Client: What surface does this antibody Fv cover on the PpiC domain of the chaperone SurA from Hahella chejuensis?

Target: VEQSKVRHILVQQNELRDEIAAKKLIEEIYGKVQAGEDFAELAKAYSDDAVSAAAGGSLDWVNPGDMVPEFDQMMRETPVGAVSKPFQSTFGWHILQVQD

Starting Fv: VH: EVQLVQSGAEVKKPGSSVKVSCKASGGSFRNSMISWVRQAPGQGLEWMGGIFLVNGTPNYAQKFQGRVTITADESTSTAYMELSSLRSEDTAVYYCARFHPLRRDPGYSWGQGTLVTVSS VL: NFMLTQPHSVSESPGKTVTISCTRSSGSIRFYGAYWYQQRPGSAPTTVIYRNTHRASGVPDRFSGSIDSSSNSASLTISGLKTEDEADYYCQSSDSGLTYLVFGGGTKLTVL

Predicted structure:
Amino acid sequence: VEQSKVRHILVQQNELRDEIAAKKLIEEIYGKVQAGEDFAELAKAYSDDAVSAAAGGSLDWVNPGDMVPEFDQMMRETPVGAVSKPFQSTFGWHILQVQD
Amino acid sequence: EVQLVQSGAEVKKPGSSVKVSCKASGGSFRNSMISWVRQAPGQGLEWMGGIFLVNGTPNYAQKFQGRVTITADESTSTAYMELSSLRSEDTAVYYCARFHPLRRDPGYSWGQGTLVTVSS
Amino acid sequence: NFMLTQPHSVSESPGKTVTISCTRSSGSIRFYGAYWYQQRPGSAPTTVIYRNTHRASGVPDRFSGSIDSSSNSASLTISGLKTEDEADYYCQSSDSGLTYLVFGGGTKLTVL
């Protein structure tokens, strides 16, 4: 069984934020993570994924194929412990971290 | 594969309450929202409320505020909806639905429905 | 609070194209998002379209979703209609944070 423990931060377009601004924001958040800011606190502060934001972005254990294709692919490409570069899915812009 | 299995049909008298269960299998329970949606005979879908499983926070549609209680038990992967002060217009099929926005089929994975009949 | 308004029914012949509208009374449907569900008689609903335009897995490409920002509406378009498409169709949207969800009244599609 090839489950992955994953957390992520999602930034979406909204009435105040267009596509360009959403990309800029996720890139800024990525920079903050790379600078050592706490991923879970950034998820609580910024993530538009209402299901996971309060849990520091945690999606818990995820099976292969459970997620939309773009997310599933990035999850598989990201080494354990690493944070992905910003990427886009049908839901908006993400970064993710494979925790196991 | 995520599946939602609900408790069986119930017949209730006006003024009583009903508690419907919704057991989830497959996937992580915590990383979703469970909504309760009812459908009276010949009518459309009506959202009653939901619960974020990450922290157990419920939200209720205003129409049902005060009569509905939505809870979850992570240890059994089961969500519950209790509707009190039942009336005949509460006769409906009650669906639980699991929403996870990032799944391959985002939106809702739906339970089979639970018929609740309220008659005197 | 907001409402989603759908036509009560639509009908069309096999092979033709039908469009079902869903108008949101306040707040941008484009940004809050529109979802479309199919419900066949006696069955639970299933997702057809998520986040405005994206098909759920297994949904034929003859189903498409679109947004008209000027009328603040979403549309479900079904081309090449088949008799198996006869069902009730519901749109759904929410406020931010998913603390309040609304379903449209539903549209009965008849394929004649």

Consultant: The heavy-chain CDR-H3 lies across target H8, L59, M67 and F91, with neighbouring loops reaching A50 and A55. Light-chain residues cover target Q13 to E15, T90 and F91. Numbering is sequential along each chain. All structures and effects on binding here are computational judgements, not measurements.

Client: How would a variant carrying heavy-chain R103→T fare against the start?

Consultant: Likely on par. Arginine and threonine both merely graze target D66, M67 and V68, so there is probably little to lose, although heavy-chain L102 slips off target M67. The start remains the parent sequence, which changes only when a variant improves on it.

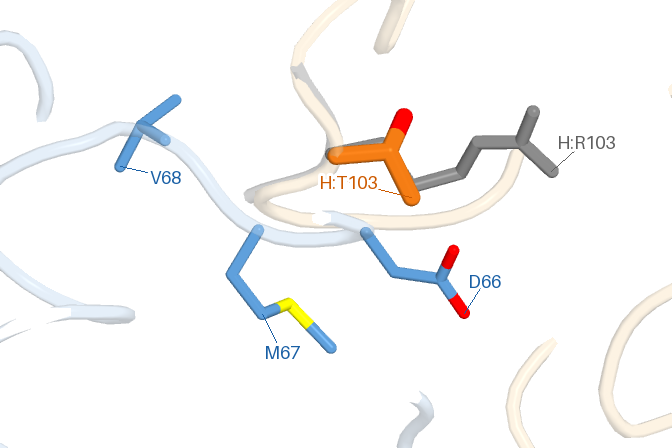
Heavy-chain R103→T, with the old side chain gray, the new one orange, and target D66, M67 and V68 blue. These views use one predicted model apiece and draw its polar contacts as dashes; the description keeps to bonds found in a majority of the models.

Client: Do heavy-chain N31→I and F52→L compromise recognition?

Consultant: No, predicted recognition improves, and both enter the parent sequence. In CDR-H1, isoleucine gives up asparagine's hydrogen bond to the target L59 backbone but rests against V51 and S58 as well as L59. In CDR-H2, leucine meets target V51 where phenylalanine met A50. Nonpolar cover around V51 may help, but neither substitution can be credited alone.

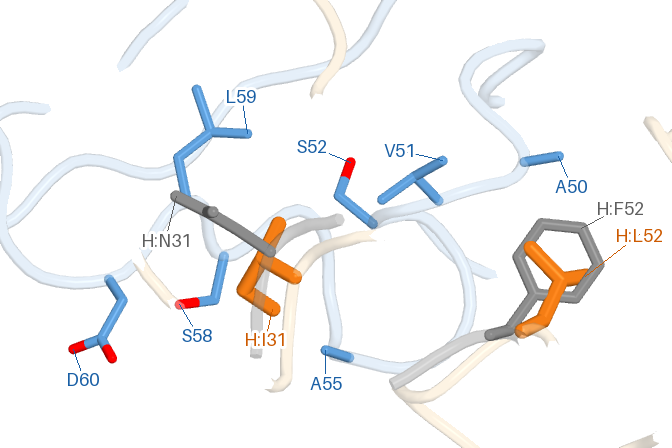
Heavy-chain N31→I and F52→L beside target A50, V51, S58 and L59.

Client: Could you help me understand the effect of heavy-chain L102→S with light-chain Y32→W and S96→L?

Consultant: Recognition is expected to suffer badly, and no reliable bound structure emerges. Heavy-chain L102 nestles among target H8, L59, F71, F91 and H94, a largely nonpolar pocket that small, polar serine probably fills poorly. The original light-chain residues make little contact, but their replacements could also contribute.

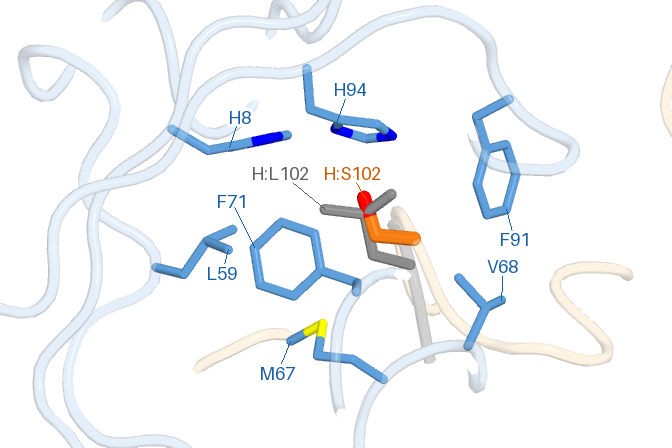
Heavy-chain L102→S among target H8, L59, F71, F91 and H94.

Client: Is binding increased, decreased or unchanged by heavy-chain S32→R and P101→A?

Consultant: Greatly decreased, by prediction, with no dependable placement of the Fv. The proline leans on target V51 and the serine just brushes it. Arginine may crowd that spot, or alanine may loosen CDR-H3.

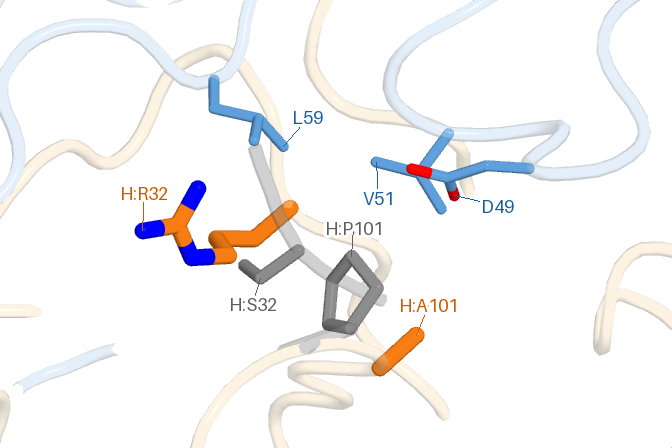
Heavy-chain S32→R and P101→A near target D49, V51 and L59.

Client: Is heavy-chain L102→M deleterious?

Consultant: No, it is modelled as neutral. Methionine keeps the backbone hydrogen bond with target V68 and the same aromatic neighbours, exchanging L59 for M67. A flexible nonpolar side chain of similar size apparently serves equally well.

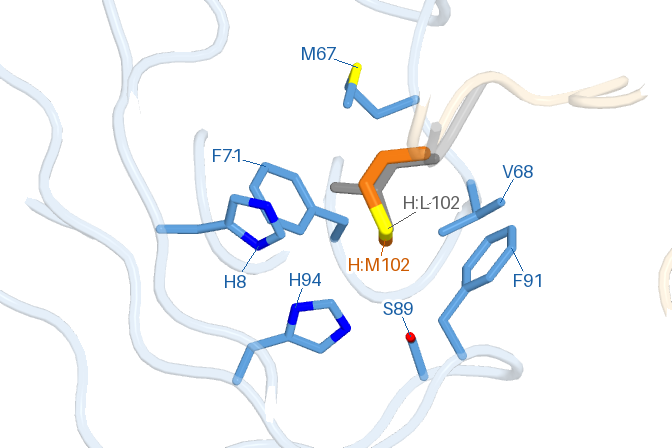
Heavy-chain L102→M among target H8, M67, F71, F91 and H94.

Client: Heavy-chain S32→W with light-chain G27→Y: good idea or bad?

Consultant: Bad; predicted binding drops. Tyrosine settles against target E15, which glycine only skimmed, while tryptophan finds no stable partner. New contacts form elsewhere, but heavy-chain L102 leaves target L59, heavy-chain R104 loses its hydrogen bond to target G65, and light-chain F31 leaves target N14. The added bulk may shift the whole fit.

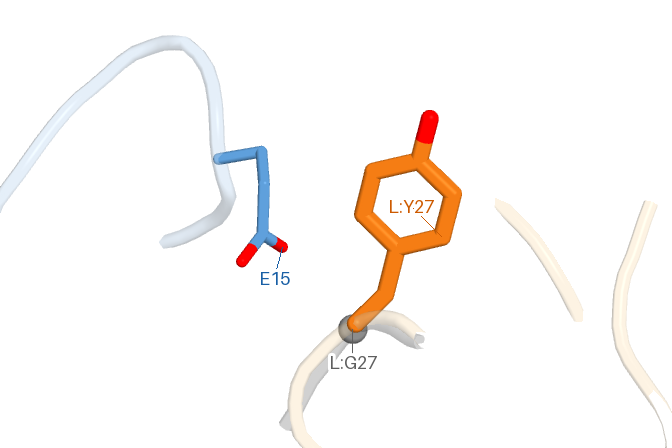
Light-chain G27→Y beside target E15, with the old binder overlaid on the new pose.

Client: Were the binder to carry heavy-chain P101→E and L102→P with light-chain S28→Y, how would it fare?

Consultant: Likely level with the parent sequence. Heavy-chain position 101 switches from target V51 to F91, and proline at 102 retains most of leucine's pocket contacts. Light-chain position 28 still bonds to target E15 through its backbone, which needs no particular side chain, and light-chain Y50 gains a hydrogen bond to target T90.

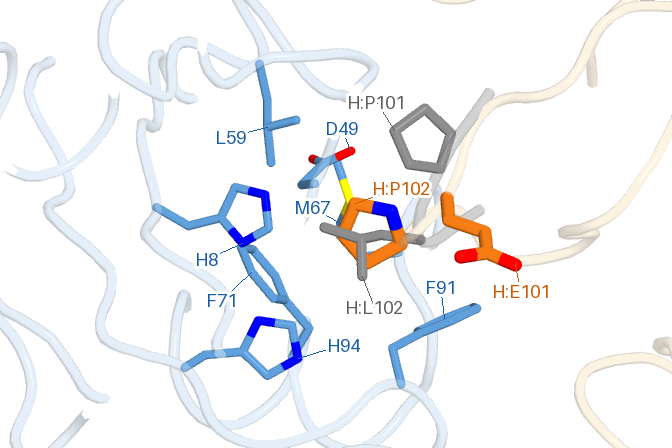
Heavy-chain P101→E and L102→P near target H8, L59, F71 and F91.

Client: Does heavy-chain I31→E compromise recognition?

Consultant: Yes, severely in the prediction, leaving no trustworthy pose. Isoleucine lies against target V51, S58 and L59. Burying a carboxylate there is probably costly, and nearby target D60 could repel it.

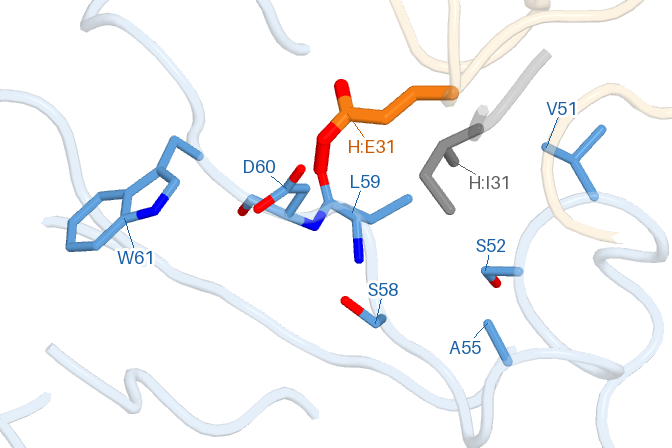
Heavy-chain I31→E beside target V51, S58, L59 and D60.

Client: I wonder how heavy-chain R103→P with light-chain G33→D affects recognition.

Consultant: Predicted recognition looks essentially the same, though CDR-H3 rearranges. Arginine's salt bridge to target D66, present in this parent sequence, disappears. Proline takes over target H8, L59 and the V68 backbone contact from heavy-chain L102, which now bonds to target D49. These gains and losses may cancel. Light-chain position 33 has no lasting contact either way.

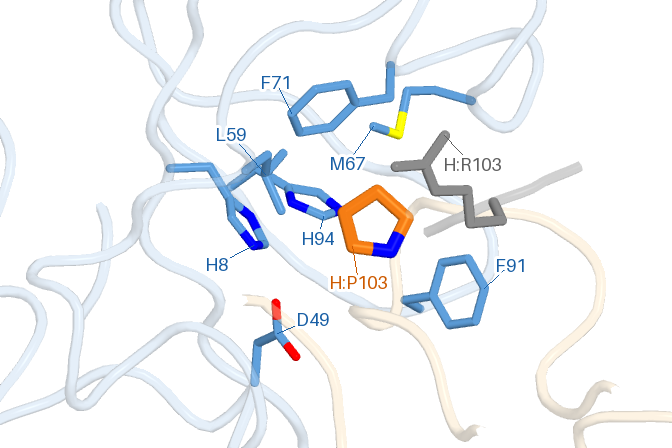
Heavy-chain R103→P among target H8, L59, M67 and F71, with the old binder overlaid on the new pose.

Client: How would you classify the effect of heavy-chain R103→G?

Consultant: Computed binding is decreased. Glycine gives up the salt bridge to target D66 and the packing against M67 and, unlike proline, takes up no place in the pocket. That uncompensated loss is a plausible cause, as is a floppier loop.

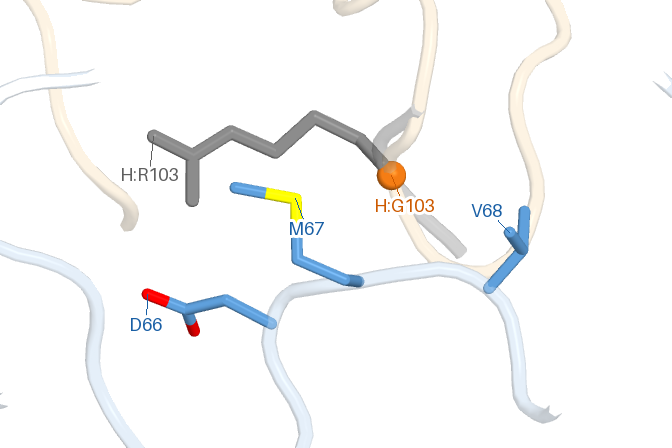
Heavy-chain R103→G near target D66, M67 and V68.

Client: Are heavy-chain R103→T and R104→E deleterious together?

Consultant: Yes, they are predicted to be. Threonine forfeits the salt bridge to target D66. Glutamate keeps the backbone pairing with D66 but loses the hydrogen bond to target G65. Removing two positive charges and adding a negative one beside an aspartate probably hurts.

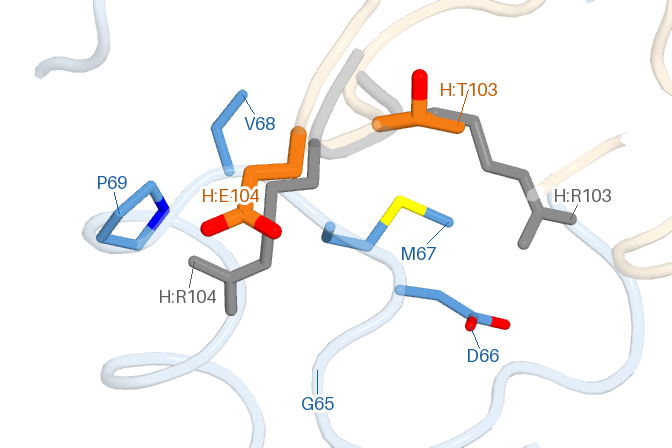
Heavy-chain R103→T and R104→E near target G65, D66 and M67.

Client: Heavy-chain F99→L with R104→S: good or bad for binding?

Consultant: Neither, really; modelled binding holds steady. Serine preserves arginine's hydrogen bonds to the backbone of target G65 and D66, suggesting that this charge is dispensable in this arrangement. Phenylalanine hardly reached target V51, and its replacement has no regular partner. The parent sequence stays.

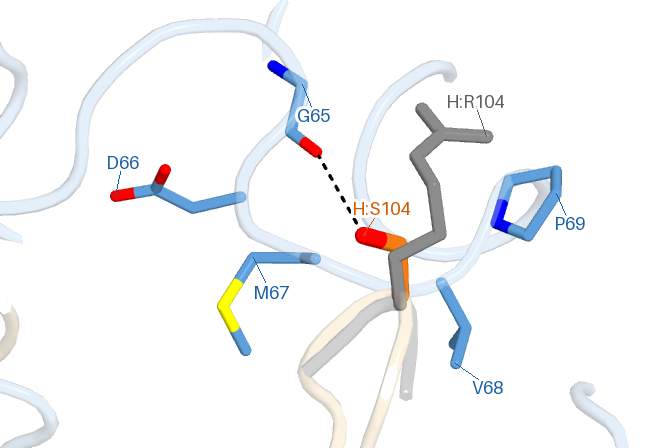
Heavy-chain R104→S near target G65, D66 and M67.

Client: How would light-chain A34→V fare against the parent sequence?

Consultant: Likely better, and it is carried forward. Neither residue consistently touches the target, so the contacts don't explain the gain. Valine might support CDR-L1 from within, but that is conjecture.

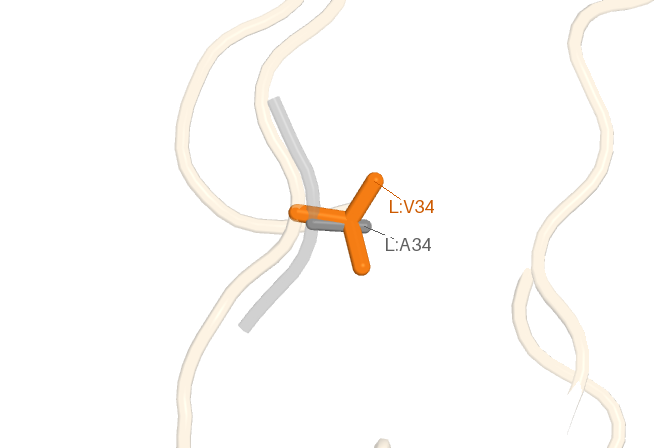
Light-chain A34→V, with the old binder overlaid on the new pose and no target residue close enough to draw.

Client: Do heavy-chain L102→F and light-chain L98→V compromise recognition?

Consultant: Yes, predicted recognition weakens. Phenylalanine adds target L10, D49 and H94 to leucine's contacts, yet heavy-chain I31 and V54 both come away from target V51. The shorter valine in CDR-L3 loses target A50. A fuller pocket may come at the neighbouring patch's expense, though either substitution could be responsible.

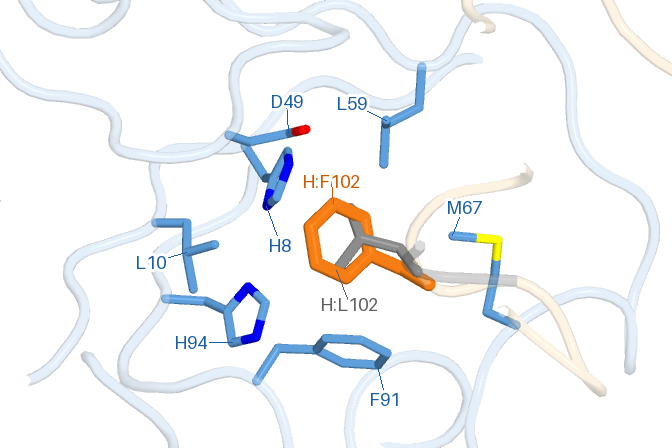
Heavy-chain L102→F among target H8, L10, D49, F91 and H94.

Client: Help me understand what heavy-chain H100→P, R103→T and P106→S do to recognition.

Consultant: It is expected to improve, and all three join the parent sequence. Threonine gives up the salt bridge to target D66, meets F71 and takes over the V68 backbone bond from heavy-chain L102. That leucine moves from target H8 and L59 to D49, while heavy-chain P101 gains target L59. The new proline and serine scarcely engage the target, but may favor this shifted loop, which threonine did not produce in earlier variants.

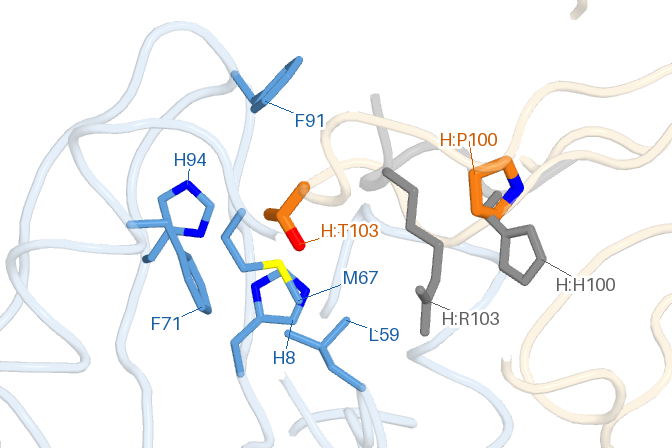
Heavy-chain H100→P and R103→T with target H8, L59, M67 and F71, the old binder overlaid on the new pose.

Client: Is combining heavy-chain P101→L and L102→W with light-chain Y32→P deleterious?

Consultant: Yes, strongly so by prediction, and no credible complex forms. Heavy-chain P101 sits against target V51 and L59, and heavy-chain L102 against target L10, D49 and F91. Tryptophan may be too large there, while removing one proline and adding another near target E15 could distort both loops.

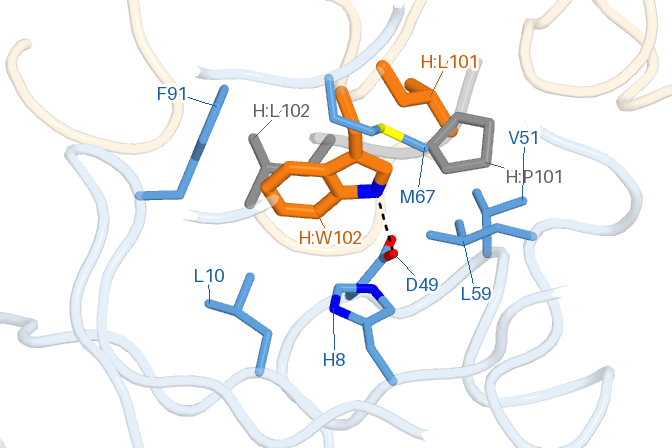
Heavy-chain P101→L and L102→W near target L10, D49, V51, L59 and F91.

Client: Heavy-chain L52→Y with L102→V: good idea or bad?

Consultant: Good; predicted affinity rises, and both are kept. Tyrosine holds on to target V51 and extends to A54. Valine lets go of target L10 but retains F91 and D49, including the backbone hydrogen bond. Wider helix coverage or an easier pocket fit could account for it.

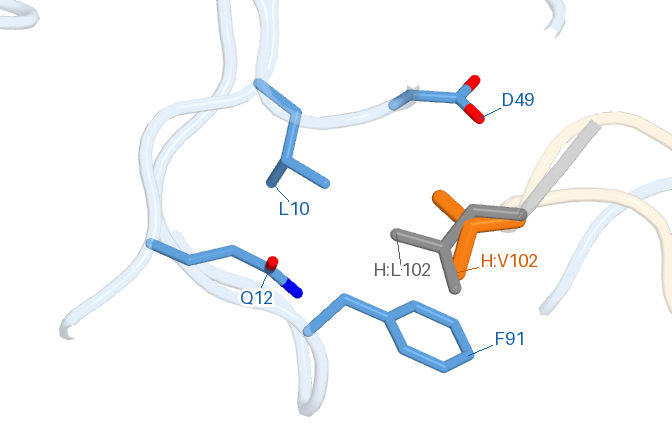
Heavy-chain L102→V near target L10, D49 and F91.

Client: Does heavy-chain R104→N leave binding increased, decreased or unchanged?

Consultant: Decreased, as computed. Arginine now hydrogen-bonds to the backbone of target L59 and W61 and forms a salt bridge with D66. Shorter, uncharged asparagine keeps only the contact with target M67. Serine was tolerated earlier, probably because arginine had not yet taken this role.

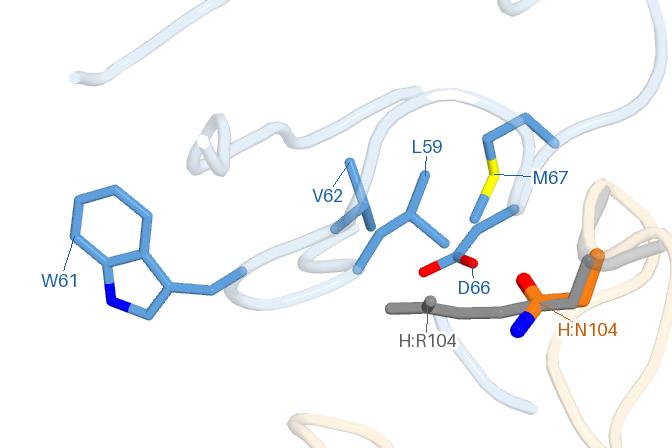
Heavy-chain R104→N near target L59, W61, D66 and M67.

Client: Which variant ranks best overall?

Consultant: The one with heavy-chain N31→I, F52→Y, H100→P, L102→V, R103→T and P106→S, plus light-chain A34→V. It is predicted to bind far better than the start, with a confidently modelled interface.

Its sequence: VH: EVQLVQSGAEVKKPGSSVKVSCKASGGSFRISMISWVRQAPGQGLEWMGGIYLVNGTPNYAQKFQGRVTITADESTSTAYMELSSLRSEDTAVYYCARFPPVTRDSGYSWGQGTLVTVSS VL: NFMLTQPHSVSESPGKTVTISCTRSSGSIRFYGVYWYQQRPGSAPTTVIYRNTHRASGVPDRFSGSIDSSSNSASLTISGLKTEDEADYYCQSSDSGLTYLVFGGGTKLTVL

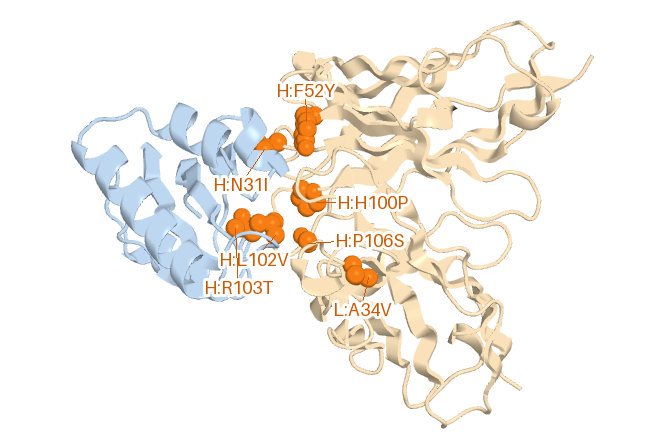
The whole final complex, with the target pale blue, the binder pale orange and side chains that differ from the start as orange spheres.

Client: So what does this target want from a binder?

Consultant: The predictions favor nonpolar cover over target V51, A54, A55 and L59, supplied by heavy-chain I31, Y52, V54 and P101. In CDR-H3, they favor a modest nonpolar residue at heavy-chain 102 against target F91, heavy-chain T103 against target F71, and backbone hydrogen bonds to target D49, V68 and D66. With the loop arranged that way, heavy-chain 104 benefits from arginine's reach and charge. Light-chain S28, F31 and Y32 hold the edge around target E15, while light-chain R51 and H54 flank target F91.

They disfavor a negative charge at heavy-chain 31 and losing a salt bridge to target D66 without compensation. Bulky residues at heavy-chain 32, and serine or large aromatics at heavy-chain 102, also look risky, although those appear only alongside other substitutions.